# A minibinder against a Nocardia nuclear transport factor 2 family protein

The binder covers a largely loop-built surface of a nuclear transport factor 2 family protein from Nocardia. Leucines, prolines and tryptophans give this surface nonpolar patches, with charged side chains and exposed backbone around them. The binder, an 84-residue helical protein, meets it mainly with helix 1 and the following loop, while helices 2 and 3 touch the edges.

Target sequence: MNYGKAVTAAEAYLKAIDGDDPQRVVDLFADEFTWEDPVGSEPLSDKTVLHQRYASAAGGIRVIQSGPIRGSHGNAAAAPFEFELRLEALGGPKRVRVVNIFTVNDAGLITSMKAYWSPEDIQDI

Starting binder: MSEVEKTAEKLAIYAVMAAPSKNTEGFEKRAEEIIKKYVLDDIEEFEEKFEEAIEKAKSAGLEPNEELLEVVKRVLKEIKKEKQ

The predicted pose of the binder on its target:
């Protein structure tokens, strides 16, 4: 099945955030990258900082559903998904809906990730 | 749970999960809209619940984005002035 490199990277990203290994997430990114989450924030480009952010969430995230990941002829893919966030400070589990846009280089490593979501996309379950 | 409590929790979660940003203008507009829509007559309750949620997150080892916390505080201050 040929979904293109960007679709493959998006699938790997969703599996990695579902797991408990922040380095697995970081390893999907190219040496030169931008990470904008949510869109409108200052993009990150430092793998050490990226690792720290996913480490703080480790074990608290499960991907509940993955919408159809859409690629095209280019180097980008759109990945709509939801995840369950289970952290004691939240007053109960939350479900967050997000659309991520990924771009990749010729090696299939992520060069840009943009996550679209706002406070209203956080729902009680 | 009241709409005020739900709103406080959502903004606190956002402050914990969102990446640091030096440009907060977009979030400030969004937070103002949300607070005015859901919290307007219960600002004091919102402040209490928001601070409680942030303290719980810190106790759990989660570090909120300080710039976004300051935005929420600024928005609340401005809304309070408008209500005087």
């Amino acid at each position: 099945m040929n979904y293109g490199k960007a679709v493959t990277a998006a699938e790997a990203y969703l599996k990695a955030i579902d797991g408990d290994d922040p380095q697995r997430v970081v390893d999907l990114f190219a040496d030169e990258f931008t990470w904008e989450d949510p869109v409108g924030s200052e993009p990150l480009s430092d793998k050490t900082v990226l690792h720290q952010r996913y480490a703080s969430a480790a074990g608290g995230i499960r991907v509940i559903q993955s919408g159809p990941i859409r690629g095209s002829h280019g180097n980008a893919a759109a990945a709509p998904f939801e995840f369950e966030l289970r952290l004691e400070a939240l007053g109960g589990p939350k479900r967050v809906r997000v659309v991520n846009i990924f771009t990749v280089n010729d090696a299939g490593l992520i060069t840009s990730m943009k996550a679209y979501w706002s406070p209203e996309d956080i729902q009680d379950i | 749970m009241s709409e005020v409590e739900k709103t406080a929790e959502k903004l606190a979660i956002y402050a914990v999960m969102a990446a640091p940003s030096k440009n907060t203008e977009g979030f400030e507009k969004r937070a103002e809209e949300i607070i005015k829509k859901y919290v307007l007559d219960d600002i004091e309750e919102f402040e209490e619940k928001f601070e409680e949620a942030i303290e719980k997150a810190k106790s759990a080892g989660l570090e909120p984005n300080e710039e976004l916390l300051e935005v929420v505080k600024r928005v609340l201050k401005e809304i309070k002035k408008e209500k005087q």

All structures and binding effects here come from computation, and none has been measured. Mutations are always in the binder, and each design is compared with the working design, the best one up to that point.

## Helix 1 and its neighbors

The double mutation p.Tyr14Phe/p.Ile34Leu leaves predicted affinity about the same. On helix 1, Phe14 lies against target Pro38, Trp117, Ser118 and Pro119 just as tyrosine does, suggesting that the ring matters more than its hydroxyl. On helix 2, Ile34 rests on target Pro119 and Glu120, whereas leucine only grazes Pro119. The starting binder remains the working design.

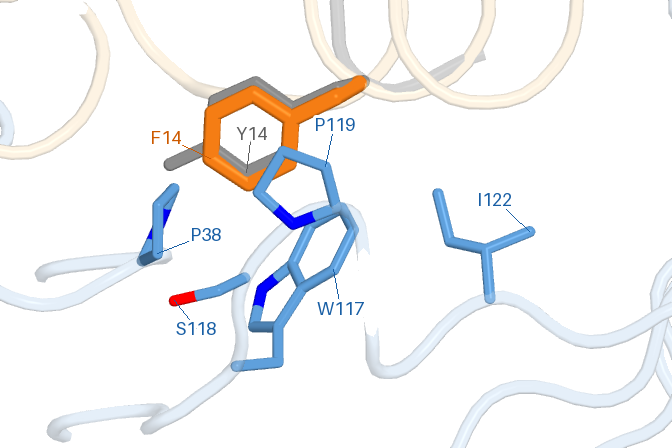
The p.Tyr14Phe site with target Pro38, Trp117, Ser118 and Pro119, showing the old side chain in gray, the new one in orange and target residues in blue. In every panel, a dashed line is a polar contact in that particular model; only those that persist from model to model count as bonds in the text.

With p.Lys10Glu, predicted affinity decreases. Lys10 of helix 1 lies against target Ile122 and hydrogen-bonds to its backbone. Glutamate cannot donate such a bond and brings negative charge toward an acidic stretch of the target, which may be why the model cannot place this binder reliably.

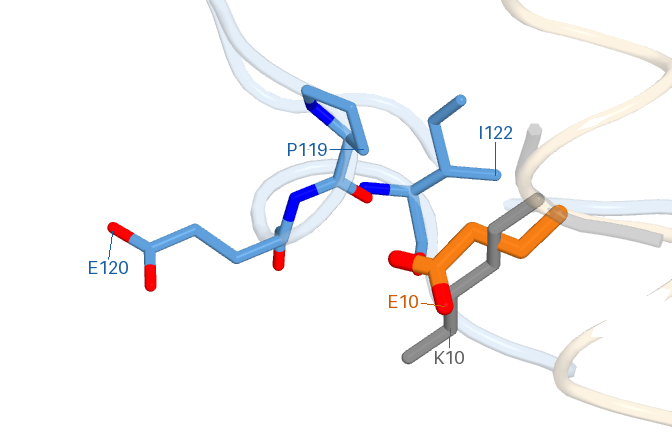
The p.Lys10Glu site with target Pro119, Glu120 and Ile122.

The calculation is indifferent to p.Ile13Met/p.Val16Trp, both in helix 1. Met13 keeps isoleucine's contacts with target Lys94 and Ile122 but trades Leu90 for Leu85. Where Val16 only brushes target Arg53, Trp16 bonds to it through the backbone and spreads over target Ser56, Ala57, Leu85, Leu87 and Leu90. Binder Met17 shifts from target Leu85 to Phe83, and binder Lys56 gains a hydrogen bond to the target Glu88 backbone. The added contact brings no clear predicted benefit, and the pair is not kept.

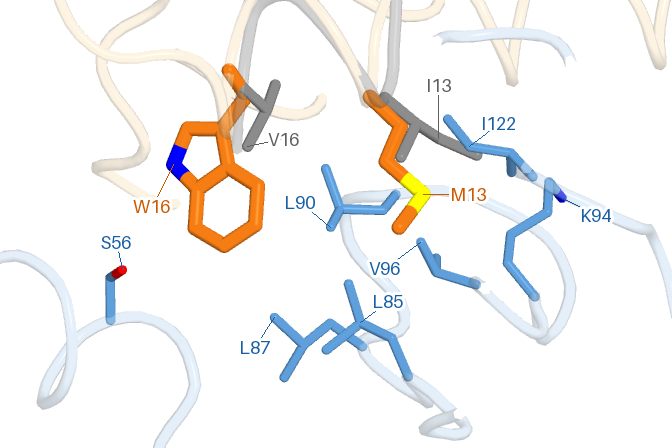
The p.Ile13Met/p.Val16Trp sites with target Ser56, Leu85, Leu87, Leu90, Lys94 and Ile122.

The design carrying p.Lys6Tyr/p.Ala18Glu is predicted to bind more weakly, and its position on the target is uncertain. Lys6 of helix 1 makes only glancing contact with target Asp124. Ala18, in the loop, sits against target Pro38 and bonds through its backbone to target Arg53. Glutamate may be too large or too polar there, but the two effects cannot be separated.

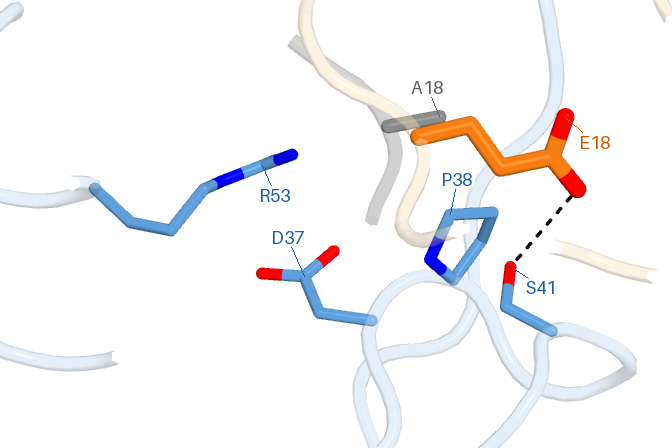
The p.Ala18Glu site with target Asp37, Pro38, Ser41 and Arg53.

## The loop after helix 1

Predicted affinity increases with p.Ser21Tyr. Binder Ser21 touches target Ser41 and hydrogen-bonds to the backbone of target Glu42. Tyrosine gives up that bond and lies across target Gly40 and Ser41. Glycine leaves the backbone exposed, offering a flat surface that plausibly suits an aromatic ring. This becomes the working design.

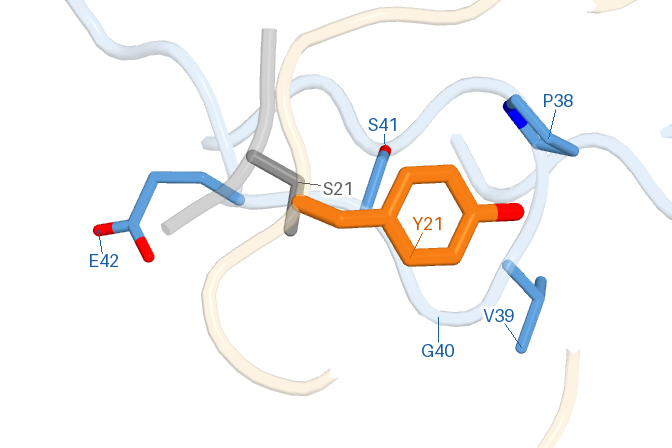
The p.Ser21Tyr site with target Gly40, Ser41 and Glu42.

The pair p.Ile13Val/p.Lys22His is disfavored by the calculation. Val13 reaches the same target residues as isoleucine (Leu90, Lys94 and Ile122), though with a smaller side chain. In the loop, His22 still touches target Glu42 but lacks the salt bridge made by Lys22. Looser packing, the lost charge pair or both could be responsible.

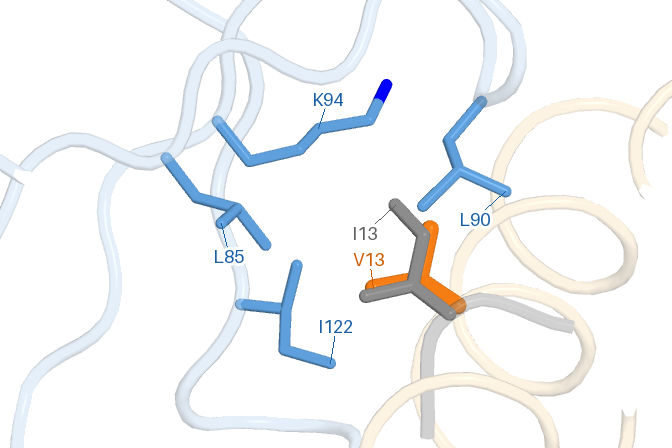
The p.Ile13Val site with target Leu85, Leu90, Lys94 and Ile122.

## The target-facing side of helix 1

Introducing p.Tyr14Arg is predicted to destabilize the complex severely, and no dependable binding mode emerges. The binder's tyrosine ring sits among target Pro38, Trp117, Ser118 and Pro119. Prolines and tryptophan make good partners for an aromatic ring, and a flexible, charged arginine is probably a poor substitute.

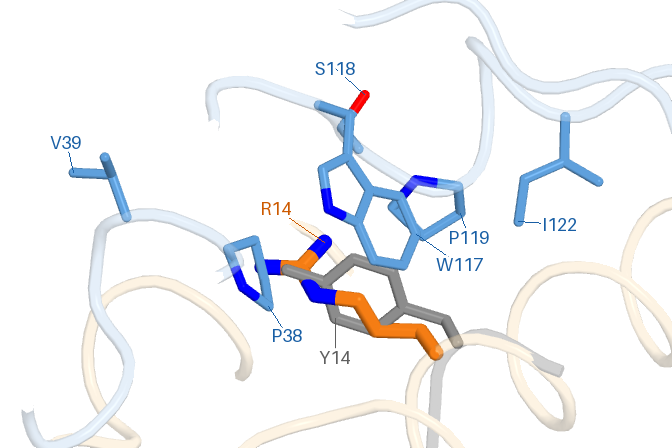
The p.Tyr14Arg site with target Pro38, Trp117, Ser118 and Pro119.

For p.Ile13Glu, predicted affinity decreases sharply, with no trustworthy placement of the binder. Ile13 nestles against target Leu90, Lys94 and Ile122. Although the lysine might seem a partner for glutamate, its neighbors are hydrophobic, and stripping water from a carboxylate there likely costs more than a charge pair could return.

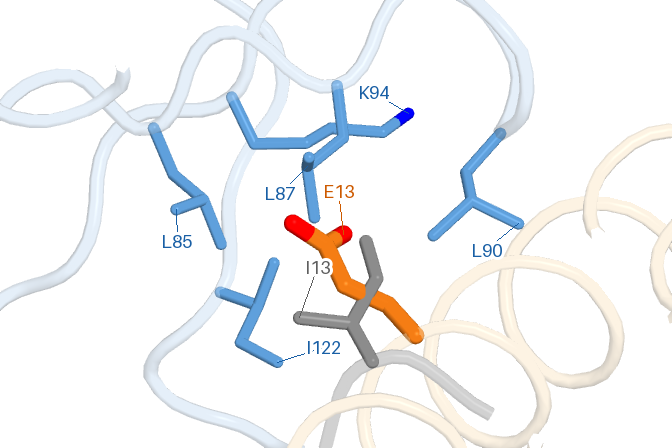
The p.Ile13Glu site with target Leu85, Leu87, Leu90, Lys94 and Ile122.

The mutation p.Lys10Leu is expected to hurt greatly, and the model does not settle on a complex. Leucine could in principle imitate the way lysine's carbon chain lies on target Ile122, but it cannot hydrogen-bond to that residue's backbone. Since glutamate is also disfavored, the position seems to need a donor, a positive charge or both.

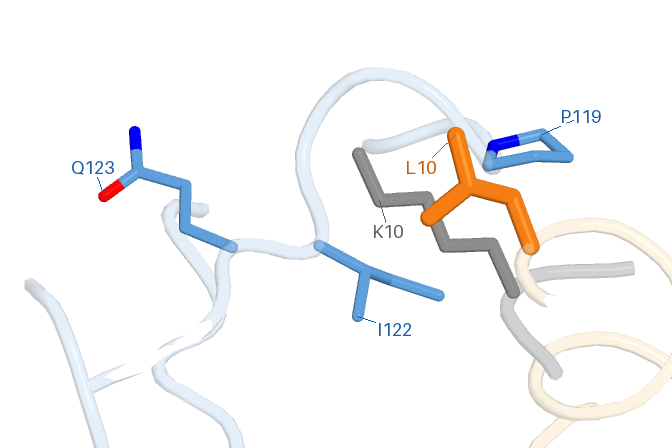
The p.Lys10Leu site with target Pro119, Ile122 and Gln123.

With p.Leu11Lys, the binder is predicted to bind far more weakly, and its docking becomes uncertain. Leu11 rests on target Pro119, and lysine would put a charge at this nonpolar contact. So small a contact hardly explains so large an effect; the leucine may also support the binder's own fold.

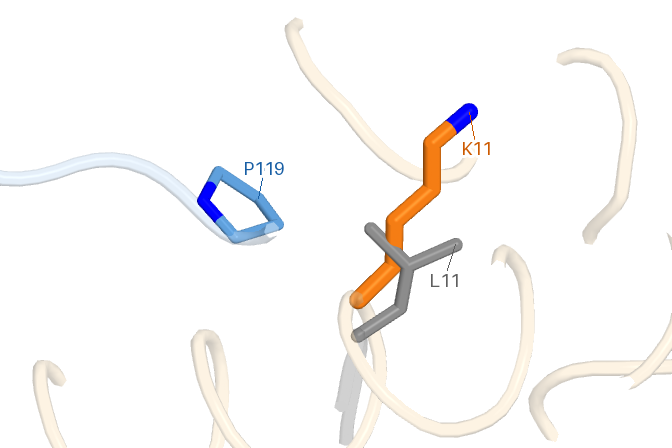
The p.Leu11Lys site with target Pro119.

## The loop and the helices around it

Combining p.Tyr21Ser/p.Lys56Phe is predicted to destabilize the complex. Ser21 touches target Ser41 and bonds to the target Gly40 backbone, but the ring's cover is gone, and binder Lys22 leaves target Glu42. On helix 3, Phe56 extends lysine's contact with target Ala89 to Glu88 and Gly91, while binder Ala60 and Leu62 also reach Ala89. The result agrees with the earlier preference for Tyr21, although the effect of Phe56 alone is unknown.

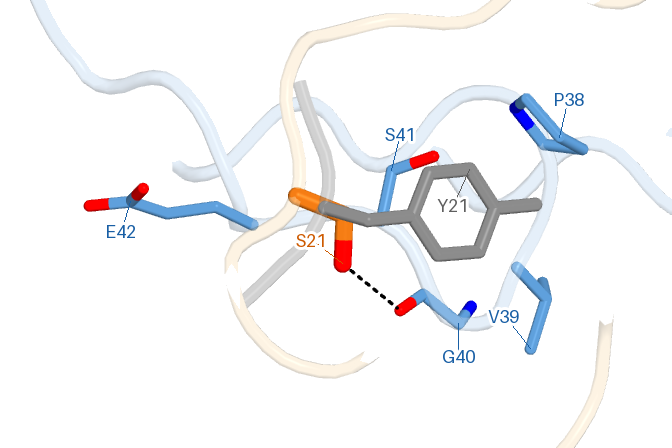
The p.Tyr21Ser site with target Gly40, Ser41 and Glu42.

The calculation strongly disfavors p.Leu11Val/p.Tyr14Glu and finds no convincing arrangement of the two chains. Valine shortens the helix 1 side chain that meets target Pro119, and glutamate replaces the ring beside target Pro38 and Trp117 with a charge. The latter echoes the arginine result, but either mutation could contribute.

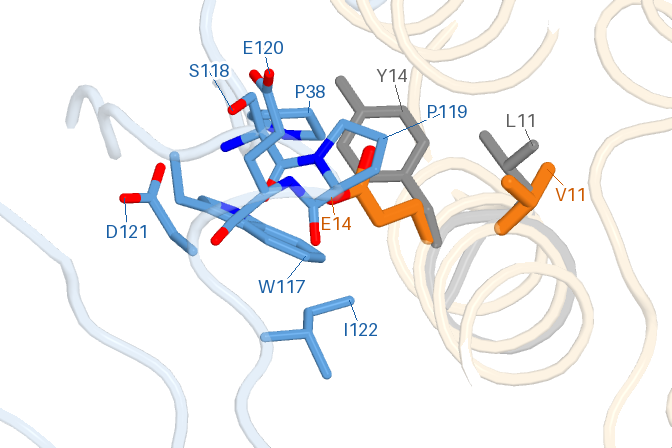
The p.Leu11Val/p.Tyr14Glu variant laid onto the earlier design's pose, with target Pro38, Trp117, Ser118 and Pro119.

Predicted affinity decreases with p.Ala19Val. In the loop, the backbone of binder Ala19 hydrogen-bonds to the backbone of target Asp37. Valine contacts target Arg53 instead, and binder Ala18 loses its backbone bond to that arginine. The branched side chain appears to push the loop out of its bonding position.

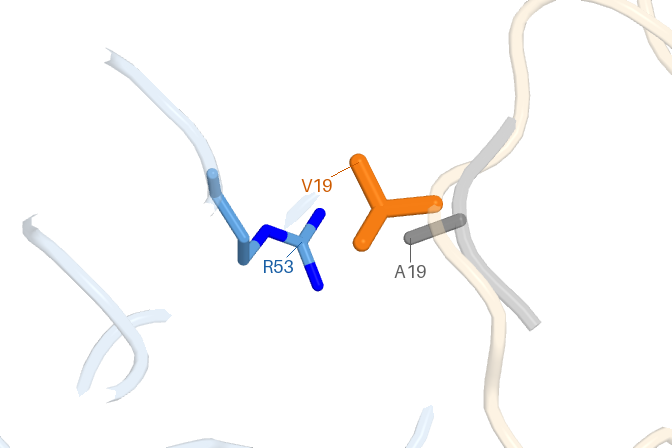
The p.Ala19Val site with target Arg53, the old binder laid onto the new pose.

Together, p.Lys10Arg/p.Tyr14Phe are predicted to stabilize the complex. Arg10 preserves the hydrogen bond to the target Ile122 backbone and lies against target Pro119, while Phe14 keeps the tyrosine's partners. On helix 2, binder Tyr38 now touches and hydrogen-bonds to target Glu120. Arginine fits the apparent need for a positive donor, but neither mutation is tested alone, so the credit belongs to the pair. Both join Tyr21 in the working design.

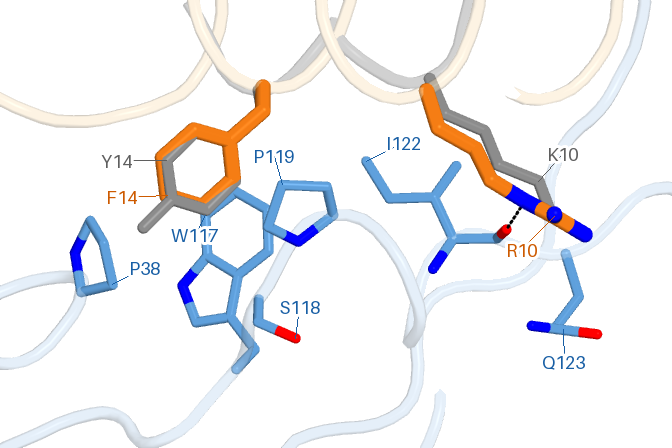
The p.Lys10Arg/p.Tyr14Phe sites with target Pro38, Trp117, Ser118, Pro119 and Ile122.

## The loop backbone and helix 2

A large decrease in predicted affinity follows p.Ala19Lys. Lysine finds no lasting partner, and the backbone bond to target Asp37 disappears, as do those from binder Met17 and Ala18 to target Arg53. The loop shifts: binder Pro20 meets target Ser41 and Arg53, and binder Tyr21 moves from target Ser41 to Pro38. As with valine, there seems to be too little room for the side chain.

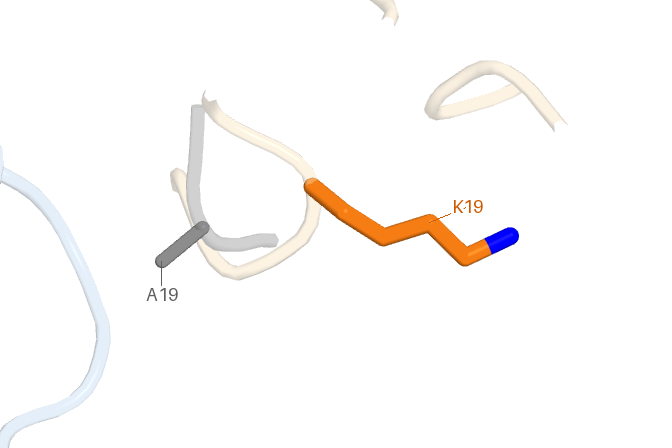
The p.Ala19Lys site, the old binder laid onto the new pose, with no target residue near enough to be drawn.

The binder with p.Ala19Gly is predicted to bind more tightly. Glycine retains the backbone bond to target Asp37, and binder Pro20 gains contact with target Leu44. Removing the methyl group may let the loop settle closer or adopt a more comfortable backbone shape, consistent with the losses for valine and lysine. Gly19 enters the working design.

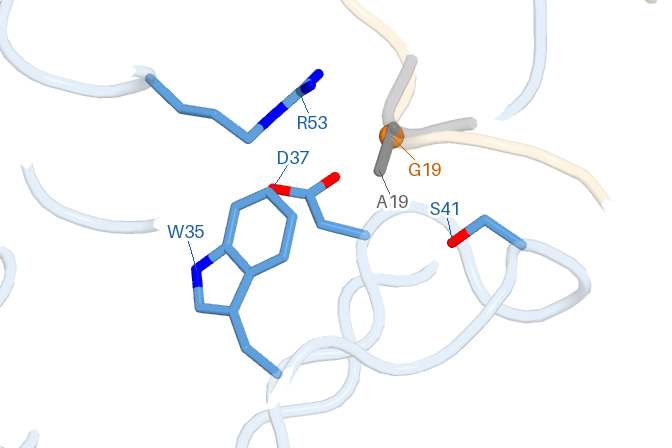
The p.Ala19Gly site with target Trp35, Asp37, Ser41 and Arg53.

Predicted affinity is essentially unchanged by p.Phe27Tyr on helix 2. Either ring only skims target Pro119, so the added hydroxyl probably has little to engage. A salt bridge appears between binder Lys37 and target Glu120 without a clear benefit, and Phe27 stays.

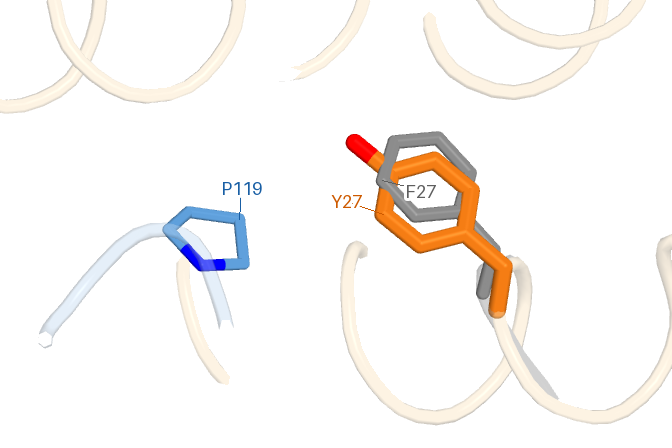
The p.Phe27Tyr site with target Pro119.

The loop mutation p.Ala18Met is expected to hurt badly. Methionine still touches target Pro38, but the backbone bond to target Arg53 is lost. So are the backbone bonds from binder Gly19 to target Asp37 and from binder Pro20 to target Glu42, along with binder Arg10's packing against target Ile122. New contacts, of binder Ile13 with target Leu87 and binder Tyr21 with target Leu44 and Arg53, do not compensate. The extra bulk probably pries the loop away, which could also apply to the earlier glutamate.

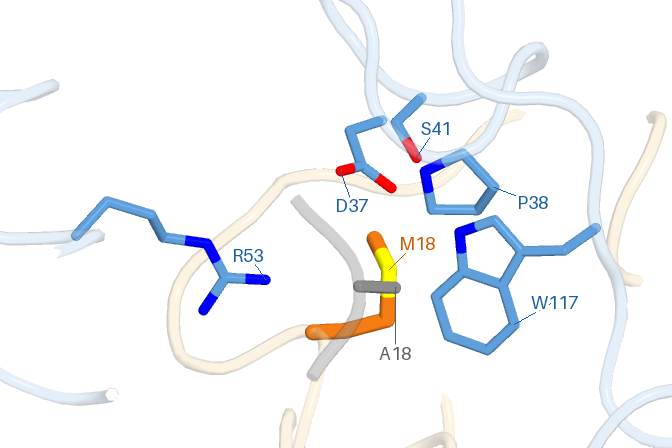
The p.Ala18Met site with target Asp37, Pro38, Ser41, Arg53 and Trp117.

## The whole interface

The best design carries p.Lys10Arg/p.Tyr14Phe/p.Ala19Gly/p.Ser21Tyr. It is predicted to bind far more tightly than the starting binder, and its interface is modelled with confidence.

Final binder: MSEVEKTAERLAIFAVMAGPYKNTEGFEKRAEEIIKKYVLDDIEEFEEKFEEAIEKAKSAGLEPNEELLEVVKRVLKEIKKEKQ

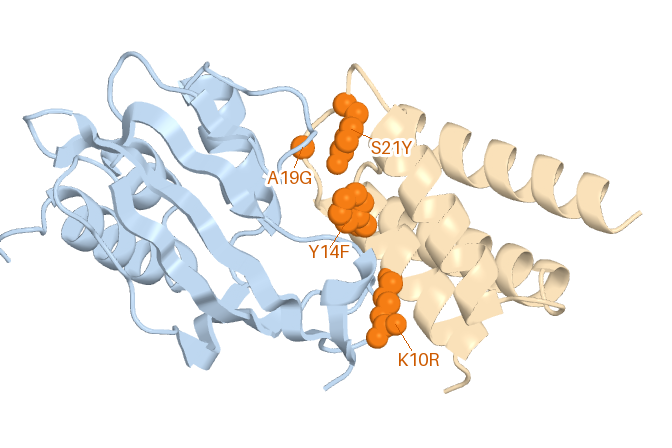
The final complex, with the target in pale blue, the binder in pale orange and side chains that differ from the start as orange spheres.

On helix 1, the predictions favor a long, positive hydrogen-bond donor at binder position 10, facing the backbone of target Ile122. They favor hydrophobic side chains at 11, against target Pro119, and at 13, against target Leu90 and Ile122. Position 14 calls for an aromatic ring among target Pro38, Trp117 and Pro119. Binder Met17 also lies on target Leu85 and Trp117, though no alternative is tested there.

In the binder's loop, the predictions favor alanine at 18 and glycine at 19, which appear to leave room for hydrogen bonds from the loop backbone to target Asp37, Glu42 and Arg53. Tyrosine is preferred to serine at 21, over target Gly40 and Ser41.

The changes to avoid, by these predictions, are glutamate or leucine at binder position 10, charged replacements at 11, 13 and 14, and added bulk at 18 or 19. New side-chain contacts are a poor trade here when they cost the loop its backbone hydrogen bonds.